# Side-chain swaps in a minibinder against a DUF4440 domain-containing protein

Target, a DUF4440 domain-containing protein from the Bacteroidota/Chlorobiota group: MKLKYLLVFAIFWACNEQTQNNKDQSLQQIIKADTDASKLATEIGFNNALLSVADSSFVKLGNGQLPIVGKTAFANSFDKDNDIKTITWQPINGEVAKSGELGYSWGDWQFKTQDTTYYGNYVTIWKKKTDGIWKMCLDGGNSTPNPKL

Starting minibinder, 81 residues: MDPFAQLRAKEEEVRALAKERGYEDEEEFEKFMQQQYEDFALLMKFKKNVGGGGPATVQQATTEFLAQFQRQTEELLAKQQ

Folding the sequences together gives this model.
């Protein structure tokens, strides 16, 4: 193989490895952002936690409900002083675009009352802003039976 | 019928049952009733503001809650026996 083809081959290898590393780092950042939001929700409330990480374009989907479109509309959709603190969730997996600036996480959620736990799944879409911070741009999910039945 | 109207109707049934069985611990019974109202309000807030609460899912949740309320009432009343 001529030297110029070896150099081109090496450049393609290095570019591919850098792209994979960026995707892996971005996925870890999304999973951490999602996990941290769940922890914050137990401290300040579910909707307050989502609001704190919401992008201006944020869309909240709910079963049987029209979508809430935009961060401002979302902020105005709930009582900030009386928000639910007994919702938790865990990301199971996710994926990030090759370019590393858009991805999703999904997992399960639980909602607890004194005597009952309710269950479901969710998906959250994350966008990396120009300052490098991940913001939530879409959240939605569904209720399920108890997964252990 | 709205979900809280359904809860109030169930409360009347539960109070009548407790009286019929001569349940004596009025303070414990009133705390039990308060807990049922608090949990129901939290569930309705969750369905409305968090977990996707169209009318059909709210009604299903109400029906299931009232069944649980009935079961827990039977357990409470049985403790005196």
């Amino acid at each position: 193989m001529k030297l110029k083809y070896l150099l081109v081959f090496a450049i393609f290898w290095a570019c591919n490895e850098q792209t994979q590393n960026n995707k892996d780092q971005s996925l870890q950042q999304i999973i951490k952002a999602d996990t941290d939001a769940s922890k914050l929700a137990t401290e300040i409330g579910f909707n307050n936690a989502l609001l704190s990480v919401a992008d201006s374009s944020f869309v909240k989907l709910g079963n049987g409900q029209l979508p809430i479109v935009g961060k401002t509309a979302f902020a105005n959709s709930f009582d900030k002083d009386n928000d639910i603190k007994t919702i938790t969730w865990q990301p199971i997996n996710g994926e990030v675009a090759k370019s590393g600036e858009l991805g999703y996480s999904w997992g399960d959620w639980q909602f607890k009352t004194q005597d009952t736990t309710y269950y479901g799944n969710y998906v959250t879409i994350w966008k990396k802003k120009t300052d490098g911070i991940w913001k939530m741009c879409l959240d939605g999910g569904n209720s399920t039976p108890n997964p252990k039945l | 019928m709205d979900p809280f109207a359904q809860l109030r109707a169930k409360e009347e049934e539960v109070r009548a049952l407790a009286k019929e069985r001569g349940y004596e611990d009025e303070e414990e019974f009133e705390k039990f009733m308060q807990q049922q109202y608090e949990d129901f309000a939290l569930l309705m807030k969750f369905k409305k503001n968090v977990g996707g609460g169209g009318p059909a899912t709210v009604q299903q949740a109400t029906t299931e809650f009232l069944a649980q309320f009935q079961r827990q009432t039977e357990e409470l009343l049985a403790k005196q026996q």

The site combined a hydrophobic patch (target Phe46, Ile84, Ile87, Trp109, Phe111 and Tyr118) with polar loops around target Asn63, Asn82 and Thr113 to Thr116. Binder helix 2 lay across the patch, the following loop met target Asn63, and helix 3 reached target Asp115 and Thr116. Every binding outcome here rests on scoring the interfaces of predicted structures, and none was measured.

Each variant was made from, and compared with, the best design so far, termed the incumbent. Swaps always refer to binder positions.

## 1. p.Lys45Glu + p.Asn49Gly

This pair was disfavored by the calculation relative to the starting design. Binder Lys45 had hydrogen-bonded to target Asn82 and rested against Ile84, while binder Asn49 had only grazed target Asn47 and Ser77. The variant could not be placed reliably, and the effects of its swaps could not be separated.

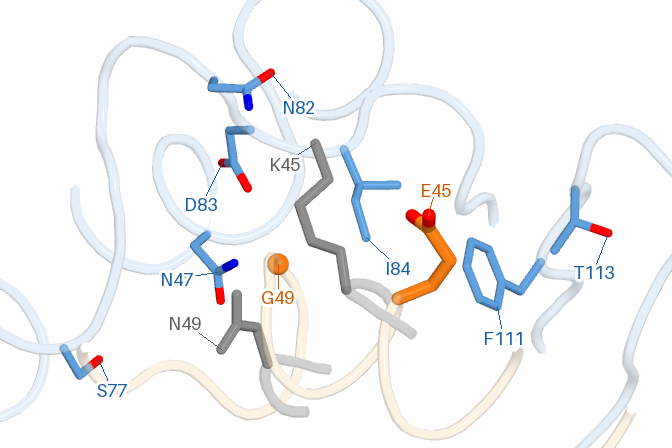
p.Lys45Glu + p.Asn49Gly, with old side chains in gray, new in orange, and target residues including Asn47, Asn82 and Ile84 in blue. Each close-up shows one of several predicted models, with close polar atoms joined by dashes; the text counts only contacts that most of the models share.

## 2. p.Asn49Ser

Serine at position 49 was about level by the score and was not kept. The faint contacts of asparagine with target Asn47 and Ser77 gave way to faint ones with target Phe46, Asn47, Lys60 and Ile84. Neither short polar side chain seemed to contribute much.

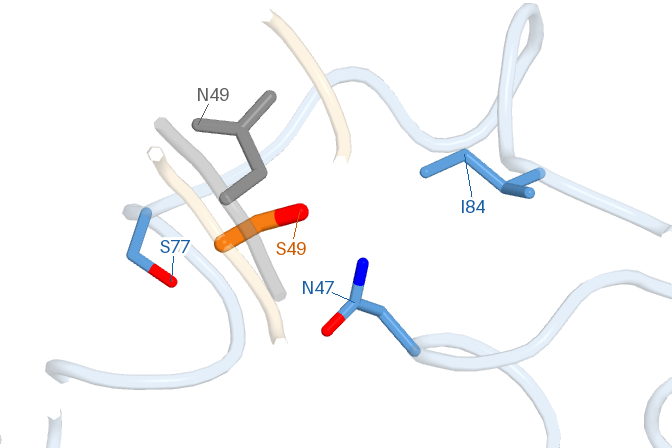
p.Asn49Ser beside target Asn47, Ser77 and Ile84.

## 3. p.Leu42His

Histidine at position 42 was expected to reduce affinity. Binder Leu42, on helix 2, had nestled against target Ile84, Phe111 and Thr113, whereas the variant had no dependable binding mode. A flat, polar imidazole was probably a poor substitute for leucine in these largely nonpolar surroundings.

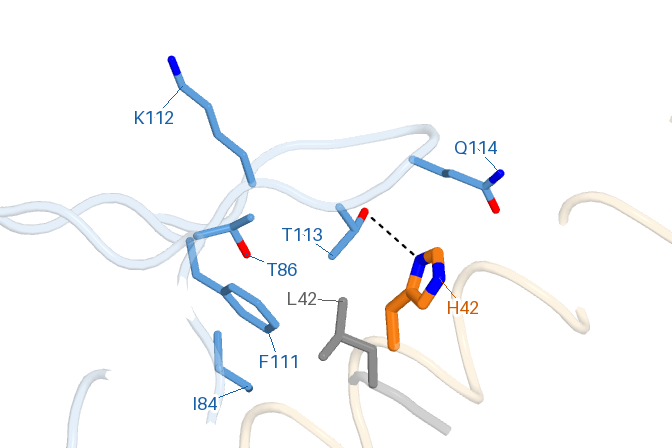
p.Leu42His with target Ile84, Phe111 and Thr113.

## 4. p.Phe46Tyr

The tyrosine variant was inferior by the score. Binder Phe46 had sat among target Ile87, Trp109 and Phe111, and after the swap the binder's placement became uncertain. Tyrosine adds only a hydroxyl, which suggested that the patch lacked either room or a hydrogen-bond partner for it.

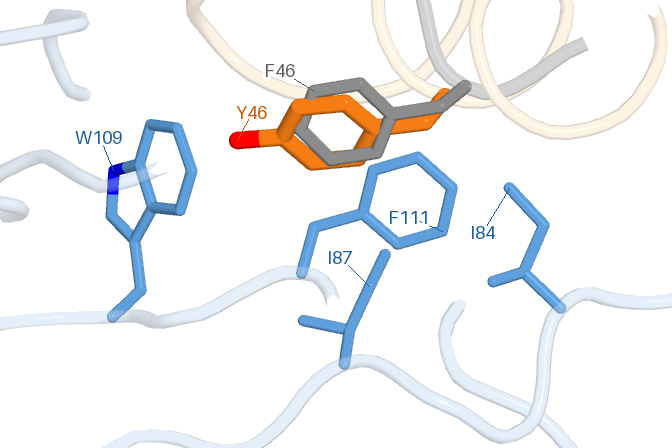
p.Phe46Tyr among target Ile84, Ile87, Trp109 and Phe111.

## 5. p.Val50Ile

The calculation disfavored isoleucine at position 50. Binder Val50, at the end of helix 2, had leaned on target Phe46 and Ile87, but no trustworthy complex emerged for the variant. Both residues are hydrophobic and β-branched, so the extra carbon may have crowded a close fit.

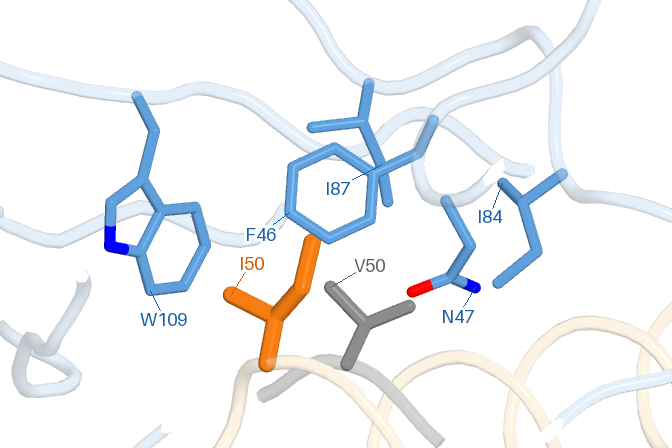
p.Val50Ile near target Phe46, Ile87 and Trp109.

## 6. p.Leu42Ser + p.Phe46Lys

Together, these swaps were expected to reduce affinity, leaving the starting design as the incumbent. The original side chains had covered target Ile84, Ile87, Trp109, Phe111 and Thr113, and their replacements could not be positioned with confidence. A small alcohol and a charged amine presumably offered this hydrophobic surface little.

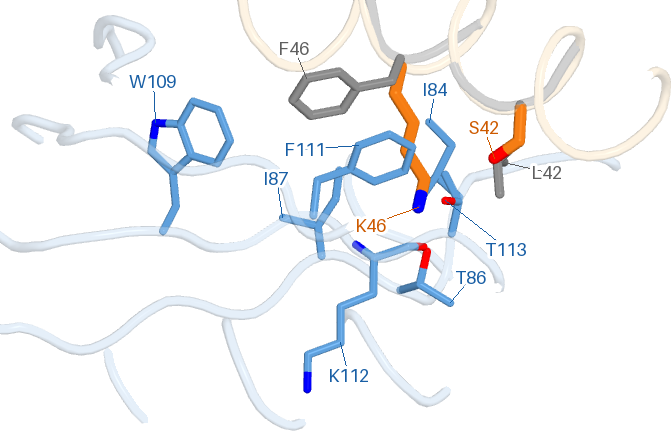
p.Leu42Ser + p.Phe46Lys laid onto the earlier design's pose, with target Ile84, Ile87, Trp109 and Phe111.

## 7. p.Gln35Arg + p.Gly54Ser

This variant was far superior by the score and became the incumbent. Binder Gln35 had lain against target Gln114; arginine kept that contact and added a salt bridge to target Asp115. In the binder loop, Gly54 had skimmed target Asn63 to Gln65, whereas serine settled against target Gly64. Binder Asp39 also gained a hydrogen bond to the backbone of target Asp115.

Those two aspartates had been close in the starting design, so a nearby positive charge plausibly eased their repulsion. This comparison alone could not apportion the gain between the swaps.

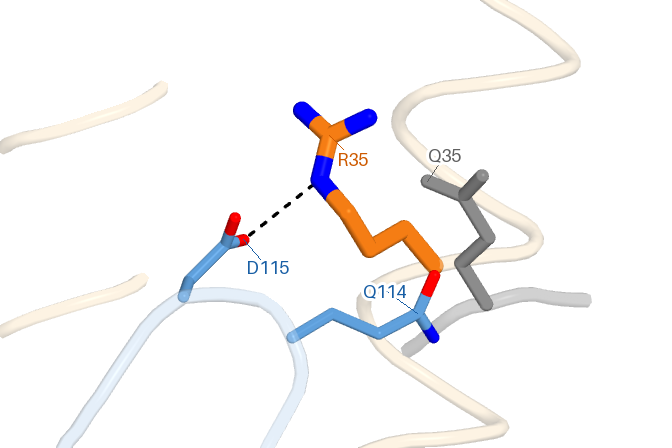
p.Gln35Arg with target Gln114 and Asp115.

## 8. p.Leu43Ile + p.Lys48His

The pair proved inferior by the score to the new incumbent. Binder Leu43 had contacted target Tyr118, and isoleucine reached target Phe111 and Thr113 as well. Position 48 went from brushing target Gln65 to forming a backbone hydrogen bond with it. These added contacts did not explain the decline.

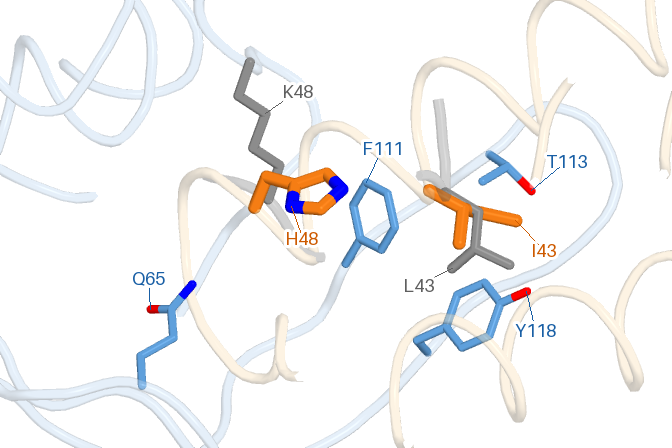
p.Leu43Ile + p.Lys48His with target Gln65, Phe111, Thr113 and Tyr118.

## 9. p.Gly52Gln + p.Phe65Leu

These swaps were strongly disfavored by the calculation. Binder Gly52 had shared a main-chain hydrogen bond with target Asn63, and binder Phe65, on helix 3, had scarcely reached target Tyr118. No reliable arrangement was predicted afterward. The loop may have needed glycine's conformational freedom, or the phenylalanine may have supported the binder's own fold.

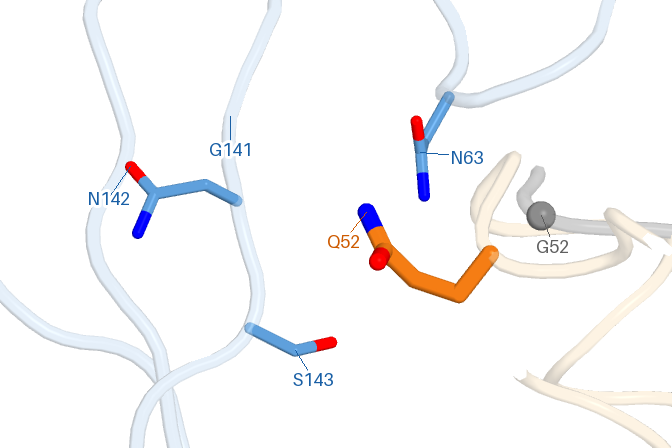
p.Gly52Gln near target Asn63, Gly141, Asn142 and Ser143.

## 10. p.Val50Gln + p.Gln72Glu

A large reduction in affinity was expected from this combination. Binder position 50 still touched target Phe46, but lost its packing with target Ile87 and its backbone hydrogen bond to target Lys60. On helix 3, marginal contact between Gln72 and target Asp115 became a close approach of two negative charges. Either a polar amide on the hydrophobic patch or charge repulsion could have been responsible, as could both.

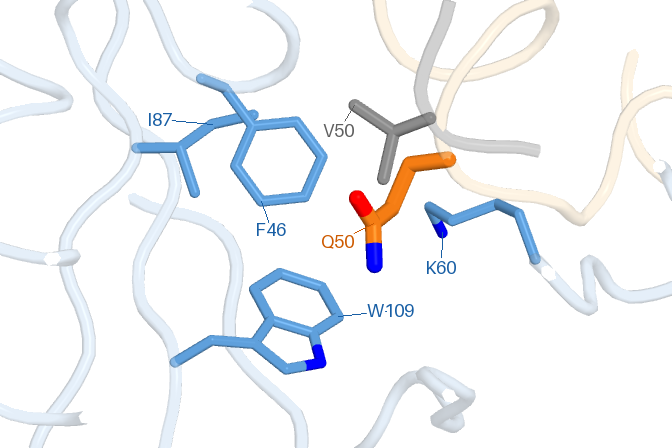
p.Val50Gln with target Phe46, Lys60, Ile87 and Trp109.

## 11. p.Leu43Arg + p.Ser54Leu

By the score, this variant was markedly inferior. Binder Leu43 had rested on target Tyr118 and binder Ser54 on target Gly64, but the new complex was too uncertain to interpret. Charge at the edge of the hydrophobic patch and bulk in the glycine-rich loop were both possible liabilities.

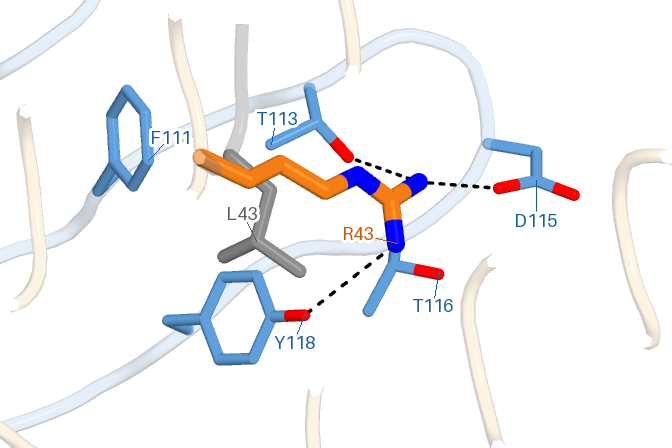
p.Leu43Arg near target Phe111, Thr113, Asp115 and Tyr118.

## 12. p.Asn49Gln

Glutamine at position 49 was expected to enhance affinity and was carried forward. Old and new residues made the same backbone hydrogen bond to target Asn47, so the contacts did not account for the gain. The additional methylene may have let the amide reach farther across the target surface.

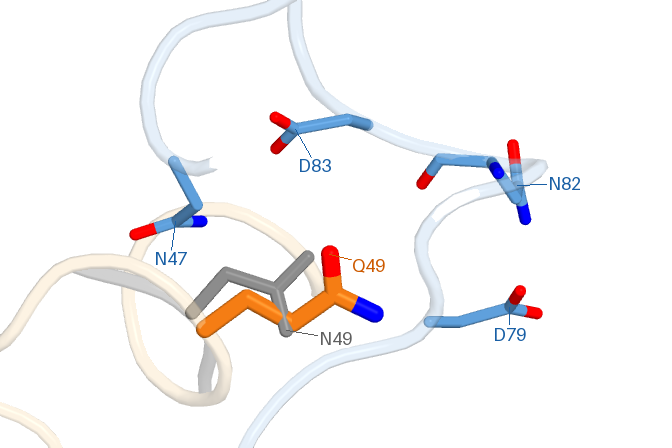
p.Asn49Gln with target Asn47, Asp79, Asn82 and Asp83.

## 13. p.Arg35Gln

Restoring glutamine at position 35 was heavily disfavored by the calculation, and arginine stayed. Glutamine still lay against target Gln114, but offered target Asp115 a hydrogen bond in place of the salt bridge. Binder Asp39 also lost a hydrogen bond to target Thr113. This reversal isolated Arg35 as a major contributor, most likely through charge pairing that a neutral amide could not supply.

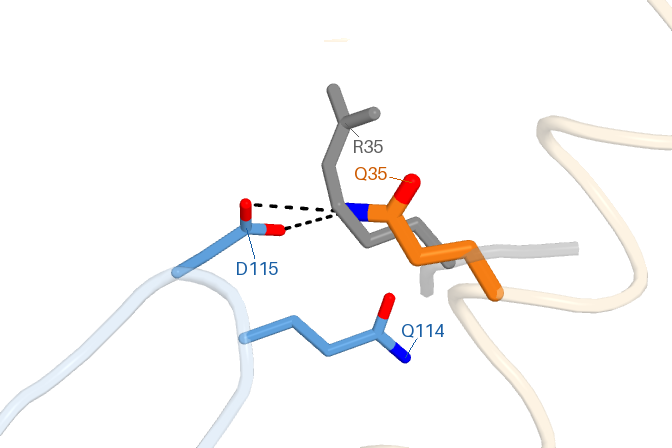
p.Arg35Gln beside target Gln114 and Asp115.

## 14. p.Ser54Gly

Returning position 54 to glycine left the score essentially unchanged, and the incumbent kept serine. Packing against target Gly64 dwindled to a light touch on target Asn63 and Gly64. That packing therefore appeared dispensable, pointing to arginine as the main source of the gain in variant 7.

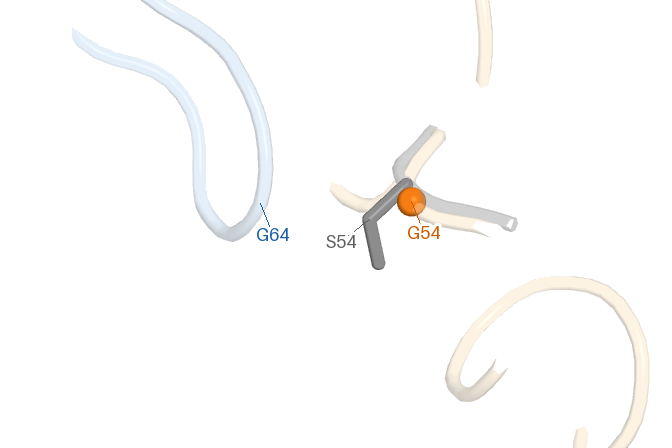
p.Ser54Gly next to target Gly64.

## 15. p.Lys45Leu + p.Lys47Ser

Replacing both lysines was expected to reduce affinity sharply. Leucine at position 45 preserved contact with target Ile84 but gave up the hydrogen bond to target Asn82. Binder Lys47 had grazed target Gln65, whereas serine made no lasting contact. Two backbone hydrogen bonds also disappeared, from binder Val50 to target Lys60 and from binder Gly52 to target Asn63, suggesting that the end of helix 2 and its loop had shifted.

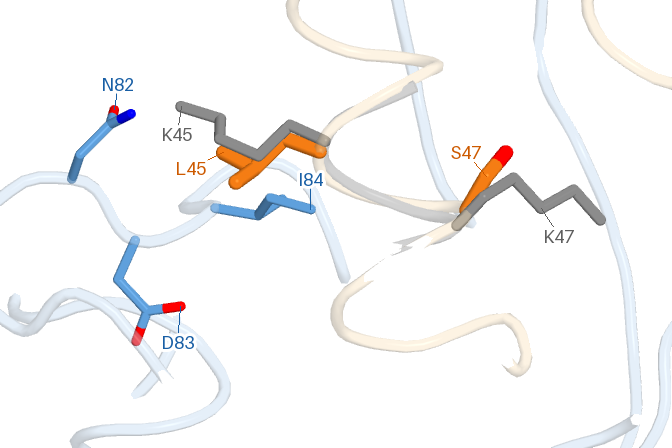
p.Lys45Leu + p.Lys47Ser with target Asn82, Asp83 and Ile84.

## 16. p.Arg35Lys + p.Leu43Phe

This combination was far inferior by the score. The incumbent had paired binder Arg35 with target Asp115 and binder Leu43 with target Tyr118; the variant found no well-defined orientation. Although charge and hydrophobicity were conserved, lysine lacks arginine's forked hydrogen-bonding group and phenylalanine is bulkier than leucine. Shape may thus have mattered at either position.

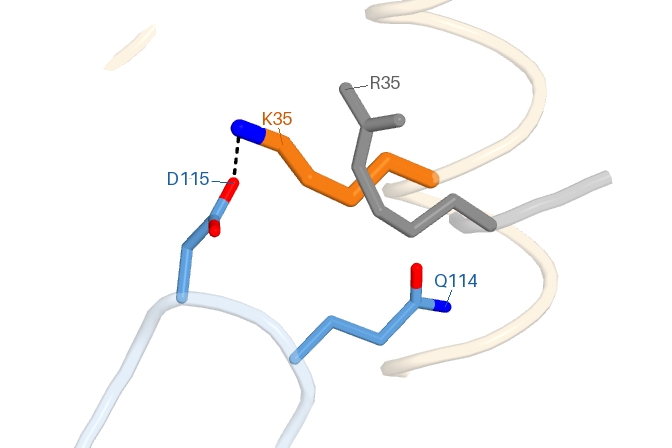
p.Arg35Lys with target Gln114 and Asp115.

## 17. p.Lys45Leu + p.Thr57Glu

The calculation favored this pair, and both swaps entered the incumbent. Position 45 again kept its contact with target Ile84 while losing the hydrogen bond to target Asn82. On helix 3, Thr57 had hardly reached target Asn63, but the longer glutamate hydrogen-bonded to it.

Because variant 15 also carried Leu45, the opposite outcomes implicated the accompanying swaps: a cost from Ser47, a benefit from Glu57, or both. The effect of leucine alone remained unknown.

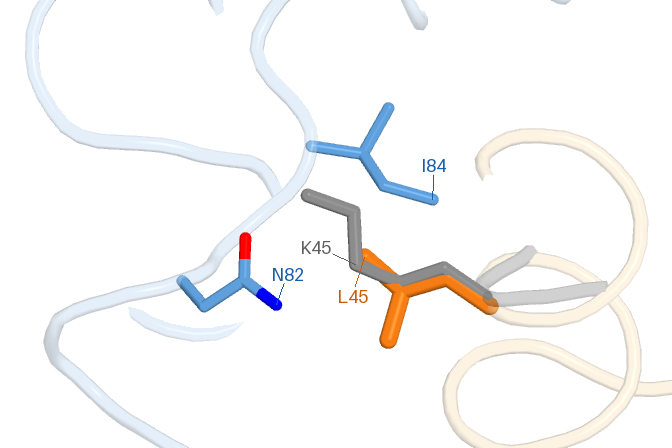
p.Lys45Leu beside target Asn82 and Ile84.

## 18. p.Phe46Tyr + p.Lys48Ser

These swaps were expected to reduce affinity greatly, and the incumbent stood. Binder Phe46 had been surrounded by target Ile84, Ile87, Trp109 and Phe111, and binder Lys48 had made a backbone hydrogen bond to target Gln65. The variant could not be seated convincingly. The result agreed with that for tyrosine alone in variant 4, although serine may have added to the loss.

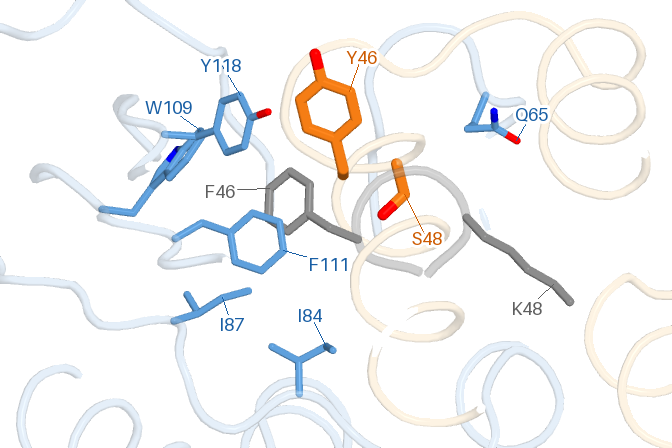
p.Phe46Tyr + p.Lys48Ser with target Gln65, Ile84, Ile87, Trp109 and Phe111.

## The final design and the target's preferences

The best design overall was variant 17: MDPFAQLRAKEEEVRALAKERGYEDEEEFEKFMQRQYEDFALLMLFKKQVGGGSPAEVQQATTEFLAQFQRQTEELLAKQQ

It carried p.Gln35Arg + p.Lys45Leu + p.Asn49Gln + p.Gly54Ser + p.Thr57Glu, had a confidently predicted interface, and was far superior to the start by the score. In this model, binder Gln49 also lay against target Phe78 and hydrogen-bonded to the backbone of target Asp79.

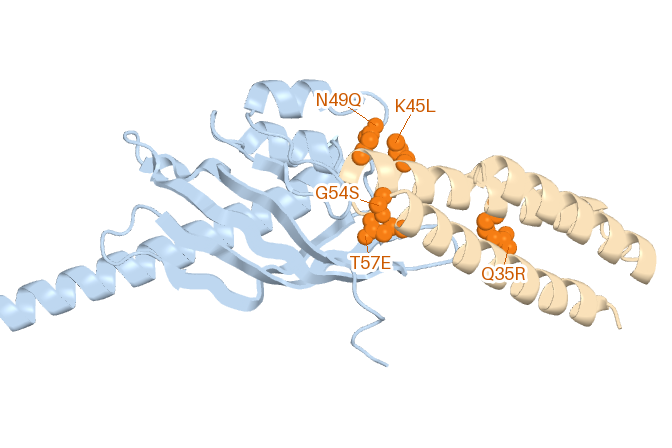
The whole final complex, with the target in pale blue, the binder in pale orange, and side chains differing from the start as orange spheres.

The predictions favored a closely fitted hydrophobic face on binder helix 2: leucine at 42 against target Ile84 and Phe111, phenylalanine at 46 against target Ile87, Trp109 and Phe111, and valine at 50 against target Phe46 and Ile87. Leucine at 43, beside target Tyr118, was also retained, though its alternatives were tested only in pairs.

Around that core, the clearest computed preference was for arginine at binder position 35, opposite target Asp115. Glutamine was favored at 49, as was glutamate at 57, facing target Asn63, when combined with leucine at 45. Position 54 accepted serine or glycine.

The calculations argued against polar groups at binder positions 42 and 46, a larger side chain at 50, and loss of the salt bridge at 35. Paired swaps suggested, less firmly, avoiding further negative charge near target Asp115 and preserving the binder's backbone hydrogen bonds to target Lys60 and Asn63.